# Antibody Fv variants against proteasome assembly chaperone 3

Target, proteasome assembly chaperone 3: MNANDKLQAQKQTCTISASFGSDNIDFHSISFTDKLILNIMVNGAMDASFDIPLLTLSTINRSIQQEDSLGPEPVVLMGDPNNLKAQLIASQVGKVVSQLREPRNVILSISSRWFGKADGIAEGDFEKLMFVLQNVKTLLD

Starting Fv, with VH and VL each numbered sequentially: VH: QVQLVQSGAEVKKPGASVKVSCKASGYLSKLDSIHWVRQAPGQGLEWMGYIYPGDGLTKYNEKFKGKATMTSDTSASTAYMELSSLRSDDTAVYYCARQNFLYNLVLDYWGQGTTVTVSS VL: DIVMTQSPSTLSASVGDRVTITCKASQSIIIRLAWYQQKPGKAPKLLISDASTLRSGVPSRFSGSGSGTEFTLTISSLQPDDFATYFCQQAFSLPFTFGQGTKLEIK

Predicted complex (target, then binder):
Amino acid sequence: MNANDKLQAQKQTCTISASFGSDNIDFHSISFTDKLILNIMVNGAMDASFDIPLLTLSTINRSIQQEDSLGPEPVVLMGDPNNLKAQLIASQVGKVVSQLREPRNVILSISSRWFGKADGIAEGDFEKLMFVLQNVKTLLD
Amino acid sequence: QVQLVQSGAEVKKPGASVKVSCKASGYLSKLDSIHWVRQAPGQGLEWMGYIYPGDGLTKYNEKFKGKATMTSDTSASTAYMELSSLRSDDTAVYYCARQNFLYNLVLDYWGQGTTVTVSS
Amino acid sequence: DIVMTQSPSTLSASVGDRVTITCKASQSIIIRLAWYQQKPGKAPKLLISDASTLRSGVPSRFSGSGSGTEFTLTISSLQPDDFATYFCQQAFSLPFTFGQGTKLEIK
């Protein structure tokens, strides 16, 4: 059996939808043996995508000079590579996924514009992040 | 490592006000917030609100709206909390604590606390 | 507001014991729970975030588990430095709320 056979043998699709104020957010996952595709659409839109390498054993420990437990370090696939807030949101999603029994590498797509300005905090950003994390947990349980 | 250093203990009469300071070392991120938590003598912890010092965004626990006012001075890396119209039941230790919005969504560094005593 | 209820309120134990402290939320907070240690006259110290993530520098004898509404803090082999009051805190919804505390005393 090669890796491609394992990837296709474990496919499973899940979808949930929820509202945050007037916004409609769709959570969609496609599960493979060693990969998870996770889409988080706000009013039907996504504008950023990340590769979150949760299975990599060669993951570099965050240096002491950063003094953070950021979780898995995402690689920007689509969107603004200088949007630090979006990357940190992706790291938080990856952290929740990594606490599941069978963590996988994640391809995550989100709407970064829903979280306001890229280099600061907008009103409601904390509540939006908690809403996302709650629904990711629900989707993947 | 982040350190939060608070101003010293205060003794006040009823009706006065007090302003507590919280100075952060290395505190420059727009994603950091300073939260205020109180602990009355012999009691548990009670969240009062937060401020993002970078842009002044605040959120208050409804219980403390009108009692507490949170401000900041970004150039001094200092957050402030002012308590107005002090009453004896405002006697407590007041803590500041840091949250980084996306690193650790909890209060990871705490100041040493400022004791405010309100007595006649 | 989300009510956090800890049990027991007081726990007596000896050095070397395995102890468990429980925290219950009045509604689901997924994994958004923190544990703090507080010694007399000192500020709380963060031990665990997100129910189970151990803070850097905290001894590995501390562990946390749970999701939804029920959470536990476990100390696998109690040390003299561990006698303190422990608080849980939900970080899911504002206002943040804390449990009433569990005082861990030497037996």
């Amino acid at each position: 059996m090669n890796a491609n056979d394992k990837l296709q043998a474990q496919k499973q699709t899940c979808t949930i939808s929820a509202s945050f104020g007037s916004d409609n957010i769709d959570f969609h996952s496609i599960s493979f043996t060693d990969k998870l595709i996770l889409n988080i659409m706000v009013n039907g839109a996504m504008d950023a995508s990340f590769d979150i390498p949760l299975l990599t054993l060669s993951t570099i420990n965050r240096s002491i000079q950063q003094e953070d437990s950021l979780g898995p370090e995402p690689v920007v696939l689509m969107g603004d590579p200088n949007n630090l807030k979006a990357q940190l949101i992706a790291s938080q999603v990856g952290k929740v996924v990594s606490q599941l029994r069978e963590p996988r590498n994640v391809i995550l797509s989100i709407s970064s514009r829903w979280f306001g300005k890229a280099d600061g905090i907008a009103e409601g950003d904390f509540e939006k992040l908690m809403f996302v994390l709650q629904n990711v947990k629900t989707l993947l349980d | 490592q982040v350190q939060l250093v608070q101003s010293g203990a205060e003794v006040k009469k009823p009706g006065a006000s007090v302003k507590v300071s919280c100075k952060a070392s290395g505190y420059l991120s727009k994603l950091d917030s300073i939260h205020w938590v109180r602990q009355a003598p012999g009691q548990g912890l009670e969240w009062m609100g937060y401020i993002y010092p970078g842009d002044g965004l605040t959120k208050y626990n409804e219980k403390f709206k009108g009692k507490a006012t949170m401000t900041s001075d970004t150039s001094a890396s200092t957050a402030y909390m002012e308590l107005s119209s002090l009453r004896s039941d405002d006697t407590a230790v007041y803590y500041c604590a840091r949250q980084n919005f996306l690193y650790n969504l909890v209060l990871d560094y705490w100041g040493q606390g400022t004791t405010v005593t309100v007595s006649s | 507001d989300i009510v956090m209820t800890q049990s027991p309120s007081t726990l007596s134990a000896s050095v070397g014991d395995r102890v468990t402290i429980t925290c219950k939320a009045s509604q689901s907070i997924i994994i958004r729970l923190a544990w703090y240690q507080q010694k007399p006259g000192k500020a709380p110290k963060l031990l665990i975030s997100d129910a189970s993530t151990l803070r850097s520098g905290v001894p590995s004898r501390f562990s946390g588990s749970g999701s939804g509404t029920e959470f536990t803090l476990t100390i696998s082999s109690l040390q003299p430095d561990d006698f303190a009051t422990y608080f849980c805190q939900q970080a899911f919804s504002l206002p943040f709320t804390f449990g009433q505390g569990t005082k861990l005393e030497i037996k």

All structures here are computer models, and every effect on binding is a prediction drawn from them rather than a measurement.

## VL I31H

With I31H in CDR-L1, the candidate scores far below the starting design. VL Ile31 rests against Gln99 on a target helix, whereas the histidine variant cannot be placed reliably on the target. A polar ring may be a poor substitute for a hydrophobic side chain here.

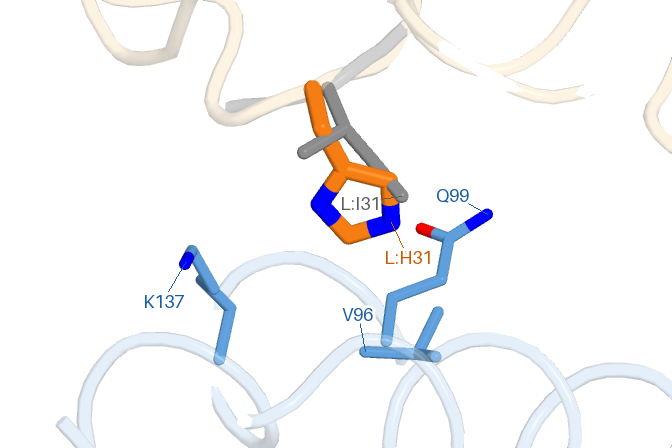
VL I31H overlaid on the earlier pose, with the old side chain gray, the new one orange and target Val96, Gln99 and Lys137 blue. Dashes in these pictures mark polar contacts in a single prediction; some don't hold up in repeat predictions, and the text doesn't count them.

## VH D55I

The CDR-H2 change D55I also scores far below the starting design, which remains the current lead. VH Asp55 grazes target Lys117 and Ile121. Removing a negative charge near the lysine is a plausible cost, but the new complex is too uncertain to confirm this.

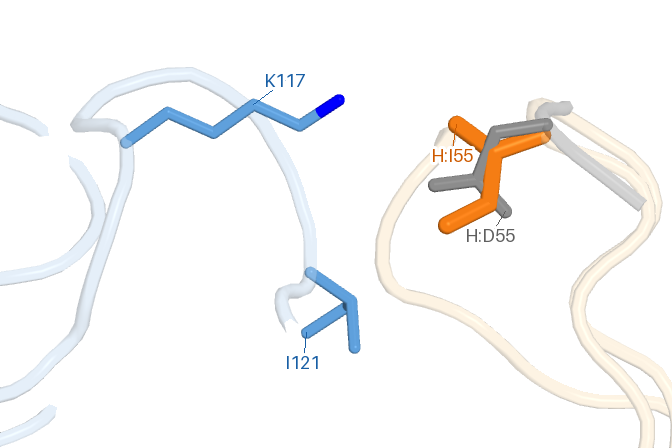
VH D55I superimposed on the earlier pose, beside target Lys117 and Ile121.

## VH Y52H + VL F96L

Together, VH Y52H + VL F96L score far below the current lead. VH Tyr52 in CDR-H2 lies against target Ile121, and VL Phe96 in CDR-L3 against target Phe126. Both replacements offer less surface to these hydrophobic partners, although no dependable pose emerges and neither change can be blamed alone.

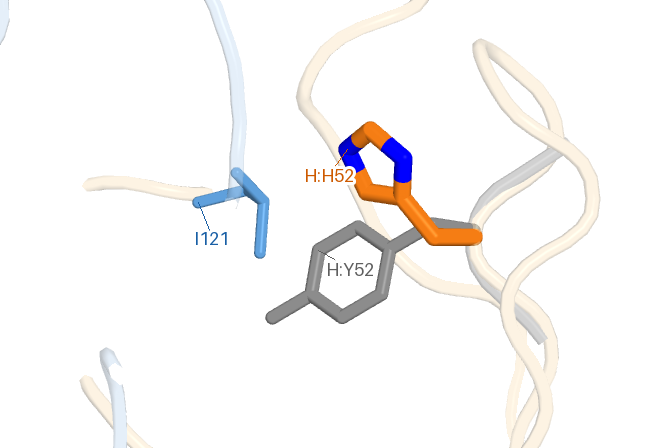
VH Y52H laid onto the earlier pose, next to target Ile121.

## VH F101Y

The candidate carrying F101Y in CDR-H3 scores far below the current lead. VH Phe101 nestles among target Ile121, Asp125, Phe126 and Leu129. Tyrosine adds only a hydroxyl, yet leaves the binding mode unresolved. This largely nonpolar site may lack either room or a hydrogen-bond partner for that group.

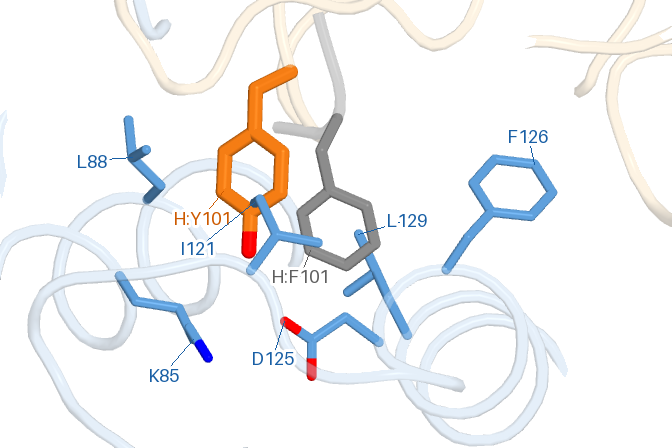
VH F101Y among target Lys85, Leu88, Ile121, Asp125, Phe126 and Leu129.

## VL A91H

A91H in CDR-L3 scores far below the current lead. VL Ala91 makes only glancing contact with target Phe126 and Met130. A larger, more polar histidine could crowd the neighboring side chains, though no trustworthy structure is available to show it.

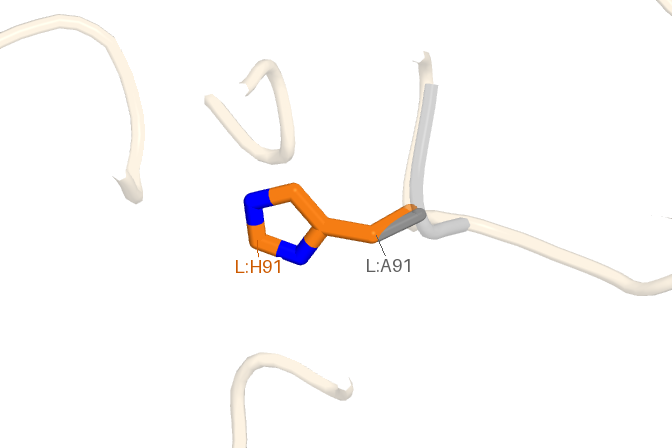
VL A91H overlaid on the earlier pose, with no target residue near enough to draw.

## VH K30A+Q99F

The pair K30A+Q99F scores far above the starting design and becomes the current lead. In CDR-H1, VH Ala30 only brushes target Asp119, Gly120 and Ile121, as the lysine does. In CDR-H3, VH Phe99 packs against target Phe126, which the glutamine hardly reaches. VH Leu105 also gains contact with target Gln92, while VH Leu102 loses its backbone hydrogen bond to that residue. The new aromatic pairing is an appealing explanation, but neither change is tested alone.

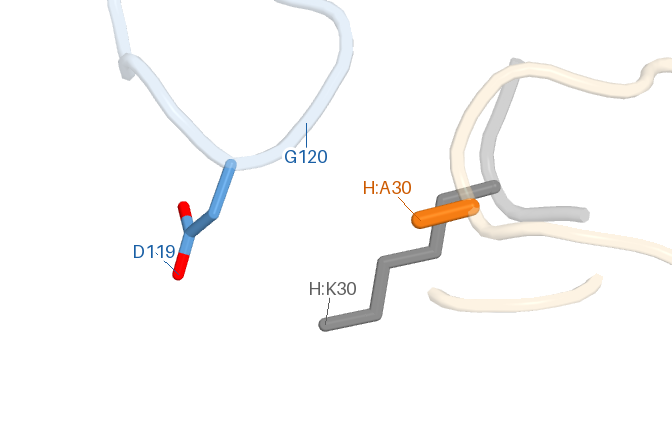
VH K30A beside target Asp119 and Gly120.

## VH D108E + VL I30T

Combining VH D108E + VL I30T gives a candidate that scores below the current lead. In CDR-H3, VH Asp108 has no lasting target contact, but the longer glutamate brings its negative charge close to target Glu67. In CDR-L1, VL Thr30 keeps the isoleucine's contacts with target Gln134 and Lys137 but loses Leu133. Repulsion, reduced hydrophobic packing or both may outweigh a new salt bridge from VL Arg55 to target Glu67.

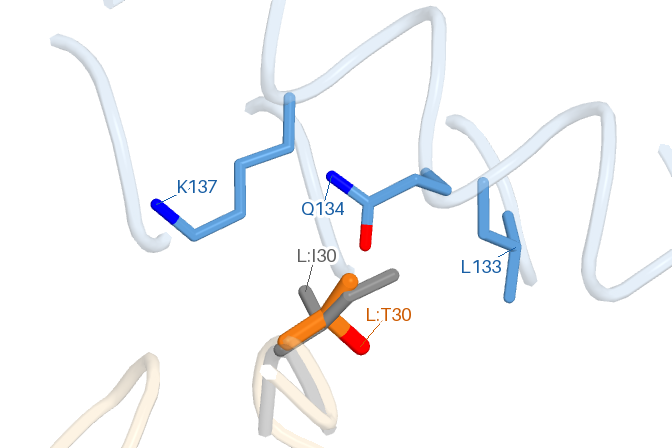
VL I30T with target Leu133, Gln134 and Lys137.

## VH Y103D

Y103D in CDR-H3 scores far below the current lead. VH Tyr103 leans on target Leu70 and forms a backbone hydrogen bond with target Gln92. The aspartate instead makes a salt bridge to target Lys95, and the pose shifts. VH Leu31 moves from target Gly120 to Leu88, and VH His35 and Tyr50 meet target Phe126, but VH Phe101 loses target Ile121 and Asp125. The added contacts apparently do not repay the disrupted packing.

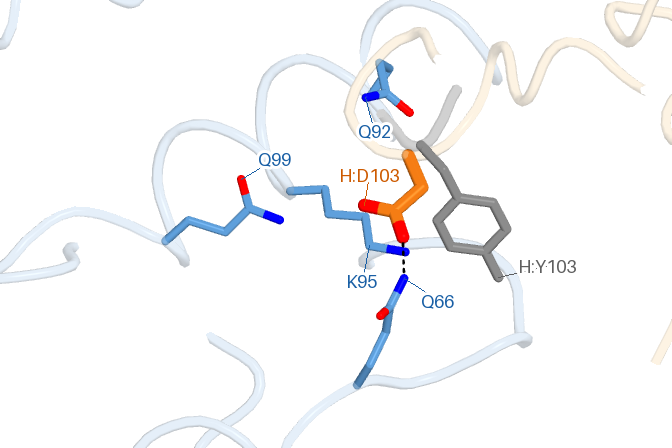
VH Y103D near target Gln66, Gln92, Lys95 and Gln99, with the old binder laid onto the new pose.

## VH A30K+Y52L

With A30K+Y52L, the candidate scores far below the current lead. Its placement on the target is uncertain, so only the old contacts offer clues. VH Ala30 scarcely touches the target loop from Asp119 to Ile121, while VH Tyr52 sits against Ile121. Losing that ring may matter, but the restored lysine could also contribute.

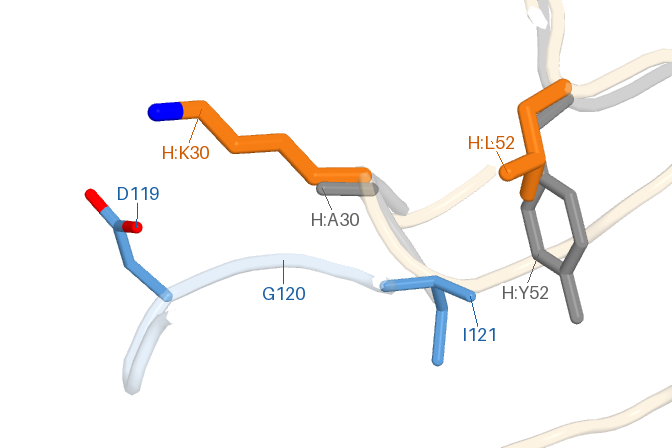
VH A30K+Y52L superimposed on the earlier pose, by target Asp119, Gly120 and Ile121.

## VH N104G

N104G in CDR-H3 scores about level with the current lead and is not retained. VH Asn104 lightly touches target Asp68, and the glycine is just as marginal against target Leu70. VL Thr53 gains a hydrogen bond to target Lys95, while VH Phe101 loses contact with target Asp125 and Phe126. These effects may offset each other.

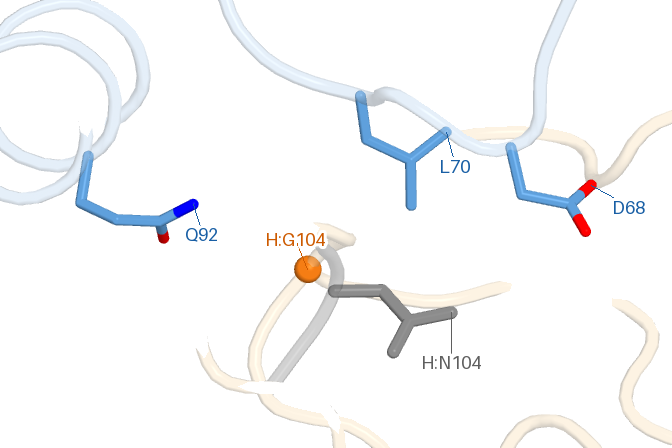
VH N104G near target Asp68, Leu70 and Gln92.

## VH D55W

The change D55W scores below the current lead. VH Asp55 forms a salt bridge with target Lys117 in this model of the lead. Tryptophan trades it for packing against target Gly120 and Ile121, and VL Thr53 gains a hydrogen bond to target Lys95. Taken with D55I, the result suggests that negative charge serves this position better than hydrophobic bulk.

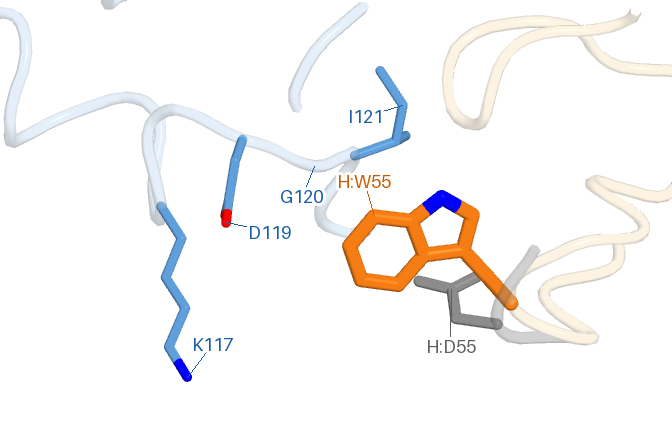
VH D55W beside target Lys117, Asp119, Gly120 and Ile121.

## VL I31F

I31F scores above the current lead and is carried forward. VL Ile31 contacts target Val96 and Gln99, and phenylalanine keeps both while extending to Lys95. Its broad nonpolar face probably covers more of this helix, including the hydrocarbon portion of the lysine. The earlier histidine result suggests that a ring alone is insufficient.

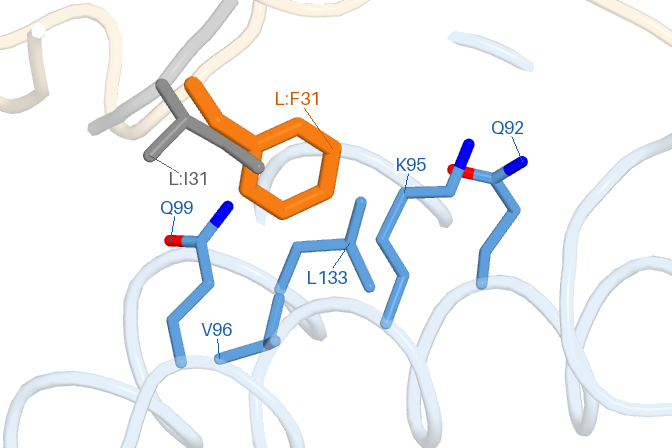
VL I31F with target Gln92, Lys95, Val96, Gln99 and Leu133.

## VH D55E + VL F31Y

VH D55E + VL F31Y scores on a par with the current lead, and neither change is kept. VH Glu55 makes a salt bridge to target Lys117, which the aspartate only grazes in this comparison. VL Tyr31 retains target Val96 and Gln99 but gives up Lys95. Contact with target Leu88 passes from VH Phe101 to VH Leu102. Both conservative changes may be tolerated, or a gain may mask a loss.

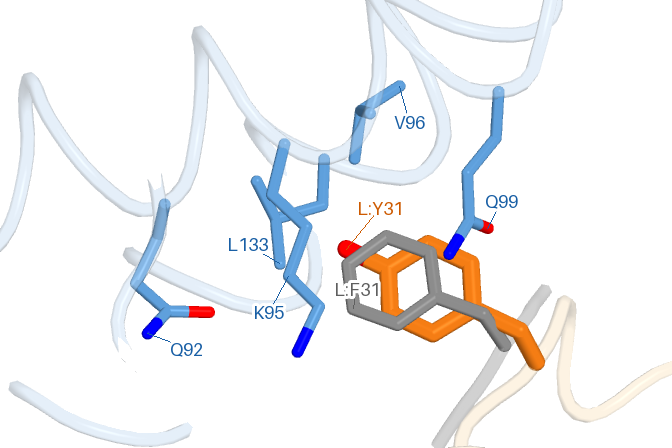
VL F31Y with target Gln92, Lys95, Val96, Gln99 and Leu133.

## VH L31F

The CDR-H1 candidate L31F scores above the current lead and replaces it. VH Leu31 rests on target Gly120 and Ile121. Phenylalanine holds these and adds target Asp119 and Lys85, so the larger ring seems better able to span the gap between loop and helix. A salt bridge also appears between VH Lys59 and target Glu127 and may contribute.

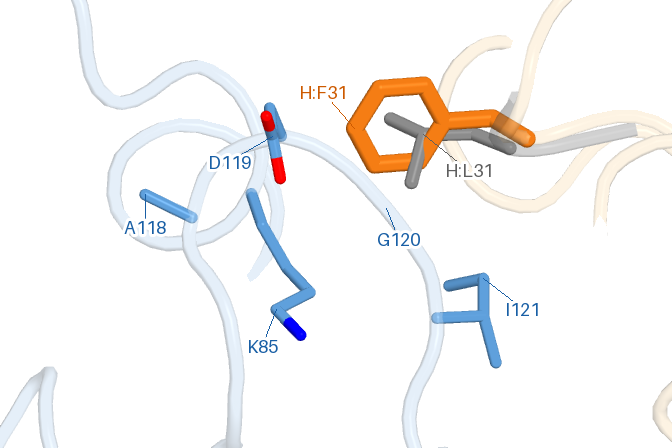
VH L31F among target Lys85, Ala118, Asp119, Gly120 and Ile121.

## VH F31L+Y52L

F31L+Y52L scores far below the current lead. The Fv adopts a different pose, in which VH Leu31 meets target Leu88, Ile121 and Leu129 and lacks the phenylalanine's contacts with Lys85, Asp119 and Gly120. VH Leu52 still touches target Ile121, as the tyrosine does. The rings may help orient the Fv on this loop, but because F31L undoes a favorable change, the separate cost of Y52L is unknown.

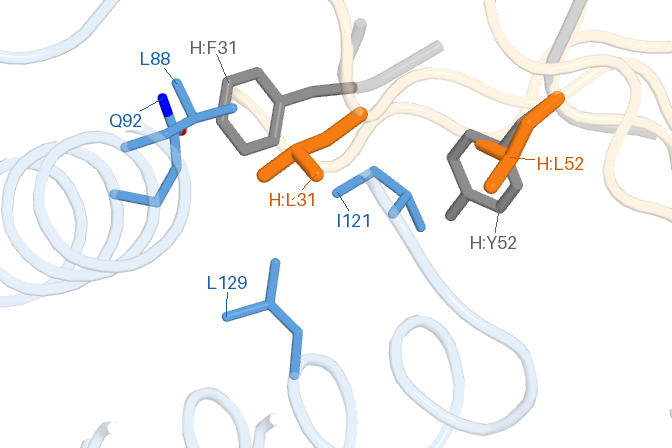
VH F31L+Y52L near target Leu88, Gln92, Ile121 and Leu129, with the old binder overlaid on the new pose.

## VH L105T + VL D50E

The candidate with VH L105T + VL D50E scores below the current lead. VH Leu105 in CDR-H3 packs against target Gln92, Phe126 and Leu129, whereas the smaller, polar threonine makes no consistent contact. In CDR-L2, VL Glu50 preserves the aspartate's packing and salt bridge with target Lys95. Elsewhere, VH Phe101 loses target Leu88, VH Leu102 loses target Leu84, and VL Ser56 loses target Glu67. The contacts point toward the missing leucine, although the paired changes cannot be separated.

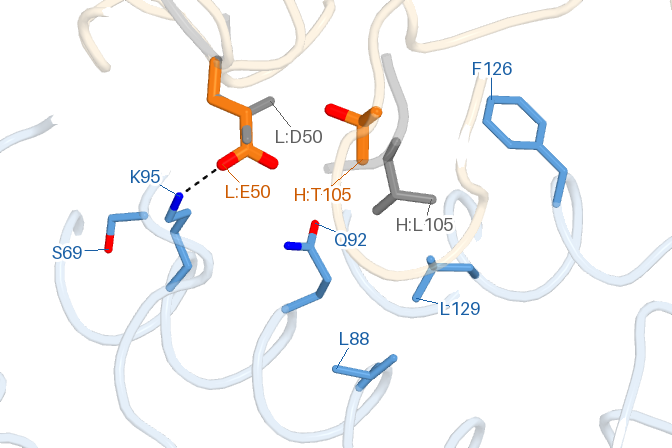
VH L105T + VL D50E with target Ser69, Leu88, Gln92, Lys95, Phe126 and Leu129.

## VL D50P

D50P scores below the current lead. Proline removes the salt bridge and packing between VL Asp50 and target Lys95, and merely skims target Gln99. VL Phe31 picks up target Leu100 and Lys137, but VH Lys59 loses its salt bridge to target Glu127, and VH Phe101 parts from target Lys85 and Leu88. Lost charge pairing is a likely cause, perhaps compounded by proline's constraint on the backbone.

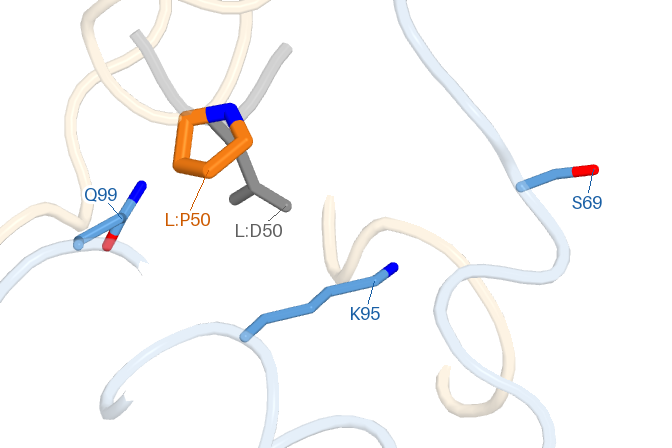
VL D50P near target Ser69, Lys95 and Gln99.

## VH K30A+L31F+Q99F + VL I31F

The best design overall carries VH K30A+L31F+Q99F + VL I31F. It scores far above the starting design, and its interface is predicted with confidence.

Final Fv: VH: QVQLVQSGAEVKKPGASVKVSCKASGYLSAFDSIHWVRQAPGQGLEWMGYIYPGDGLTKYNEKFKGKATMTSDTSASTAYMELSSLRSDDTAVYYCARFNFLYNLVLDYWGQGTTVTVSS VL: DIVMTQSPSTLSASVGDRVTITCKASQSIIFRLAWYQQKPGKAPKLLISDASTLRSGVPSRFSGSGSGTEFTLTISSLQPDDFATYFCQQAFSLPFTFGQGTKLEIK

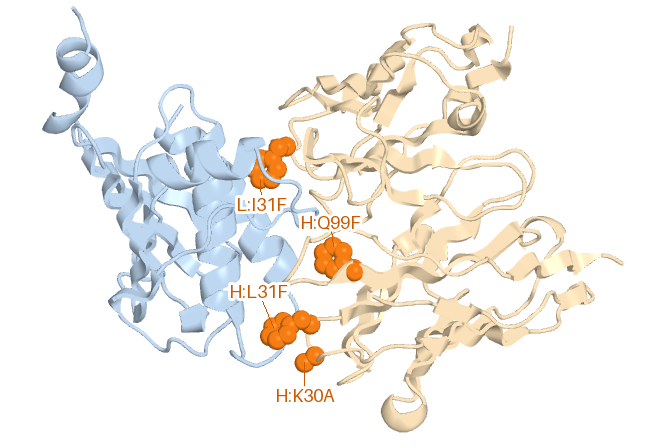
The whole final complex, with the target pale blue, the binder pale orange and the side chains that differ from the start as orange spheres.

The predictions favor a hydrophobic, ring-rich center over target Ile121, Phe126 and Leu129. VH Phe101 reaches all of these, and VH Phe99, VH Leu105, VL Leu94 and VL Phe96 join it around Phe126. VH Phe31, Tyr52 and Leu57 cover the target loop at Ile121. Along the helices, nonpolar side chains are again preferred: VH Leu102 on target Leu84 and Leu88, VL Ile30 on target Leu133, and VL Phe31 on target Lys95, Val96 and Gln99.

Around this center, the models favor complementary charges, with acidic residues at VH 55 and VL 50 facing target Lys117 and Lys95, respectively, and VH Lys59 facing target Glu127.

The predictions argue against replacing those acids with nonpolar residues, adding a hydroxyl to VH Phe101, placing histidine at VL 31 or VL 91, or exchanging VH Tyr103 for aspartate. Paired changes suggest, less firmly, keeping the rings at VH 52 and VL 96, avoiding threonine at VH 105 and VL 30, and not extending an acid toward target Glu67. A new salt bridge is not expected to help if it comes at the expense of the central packing.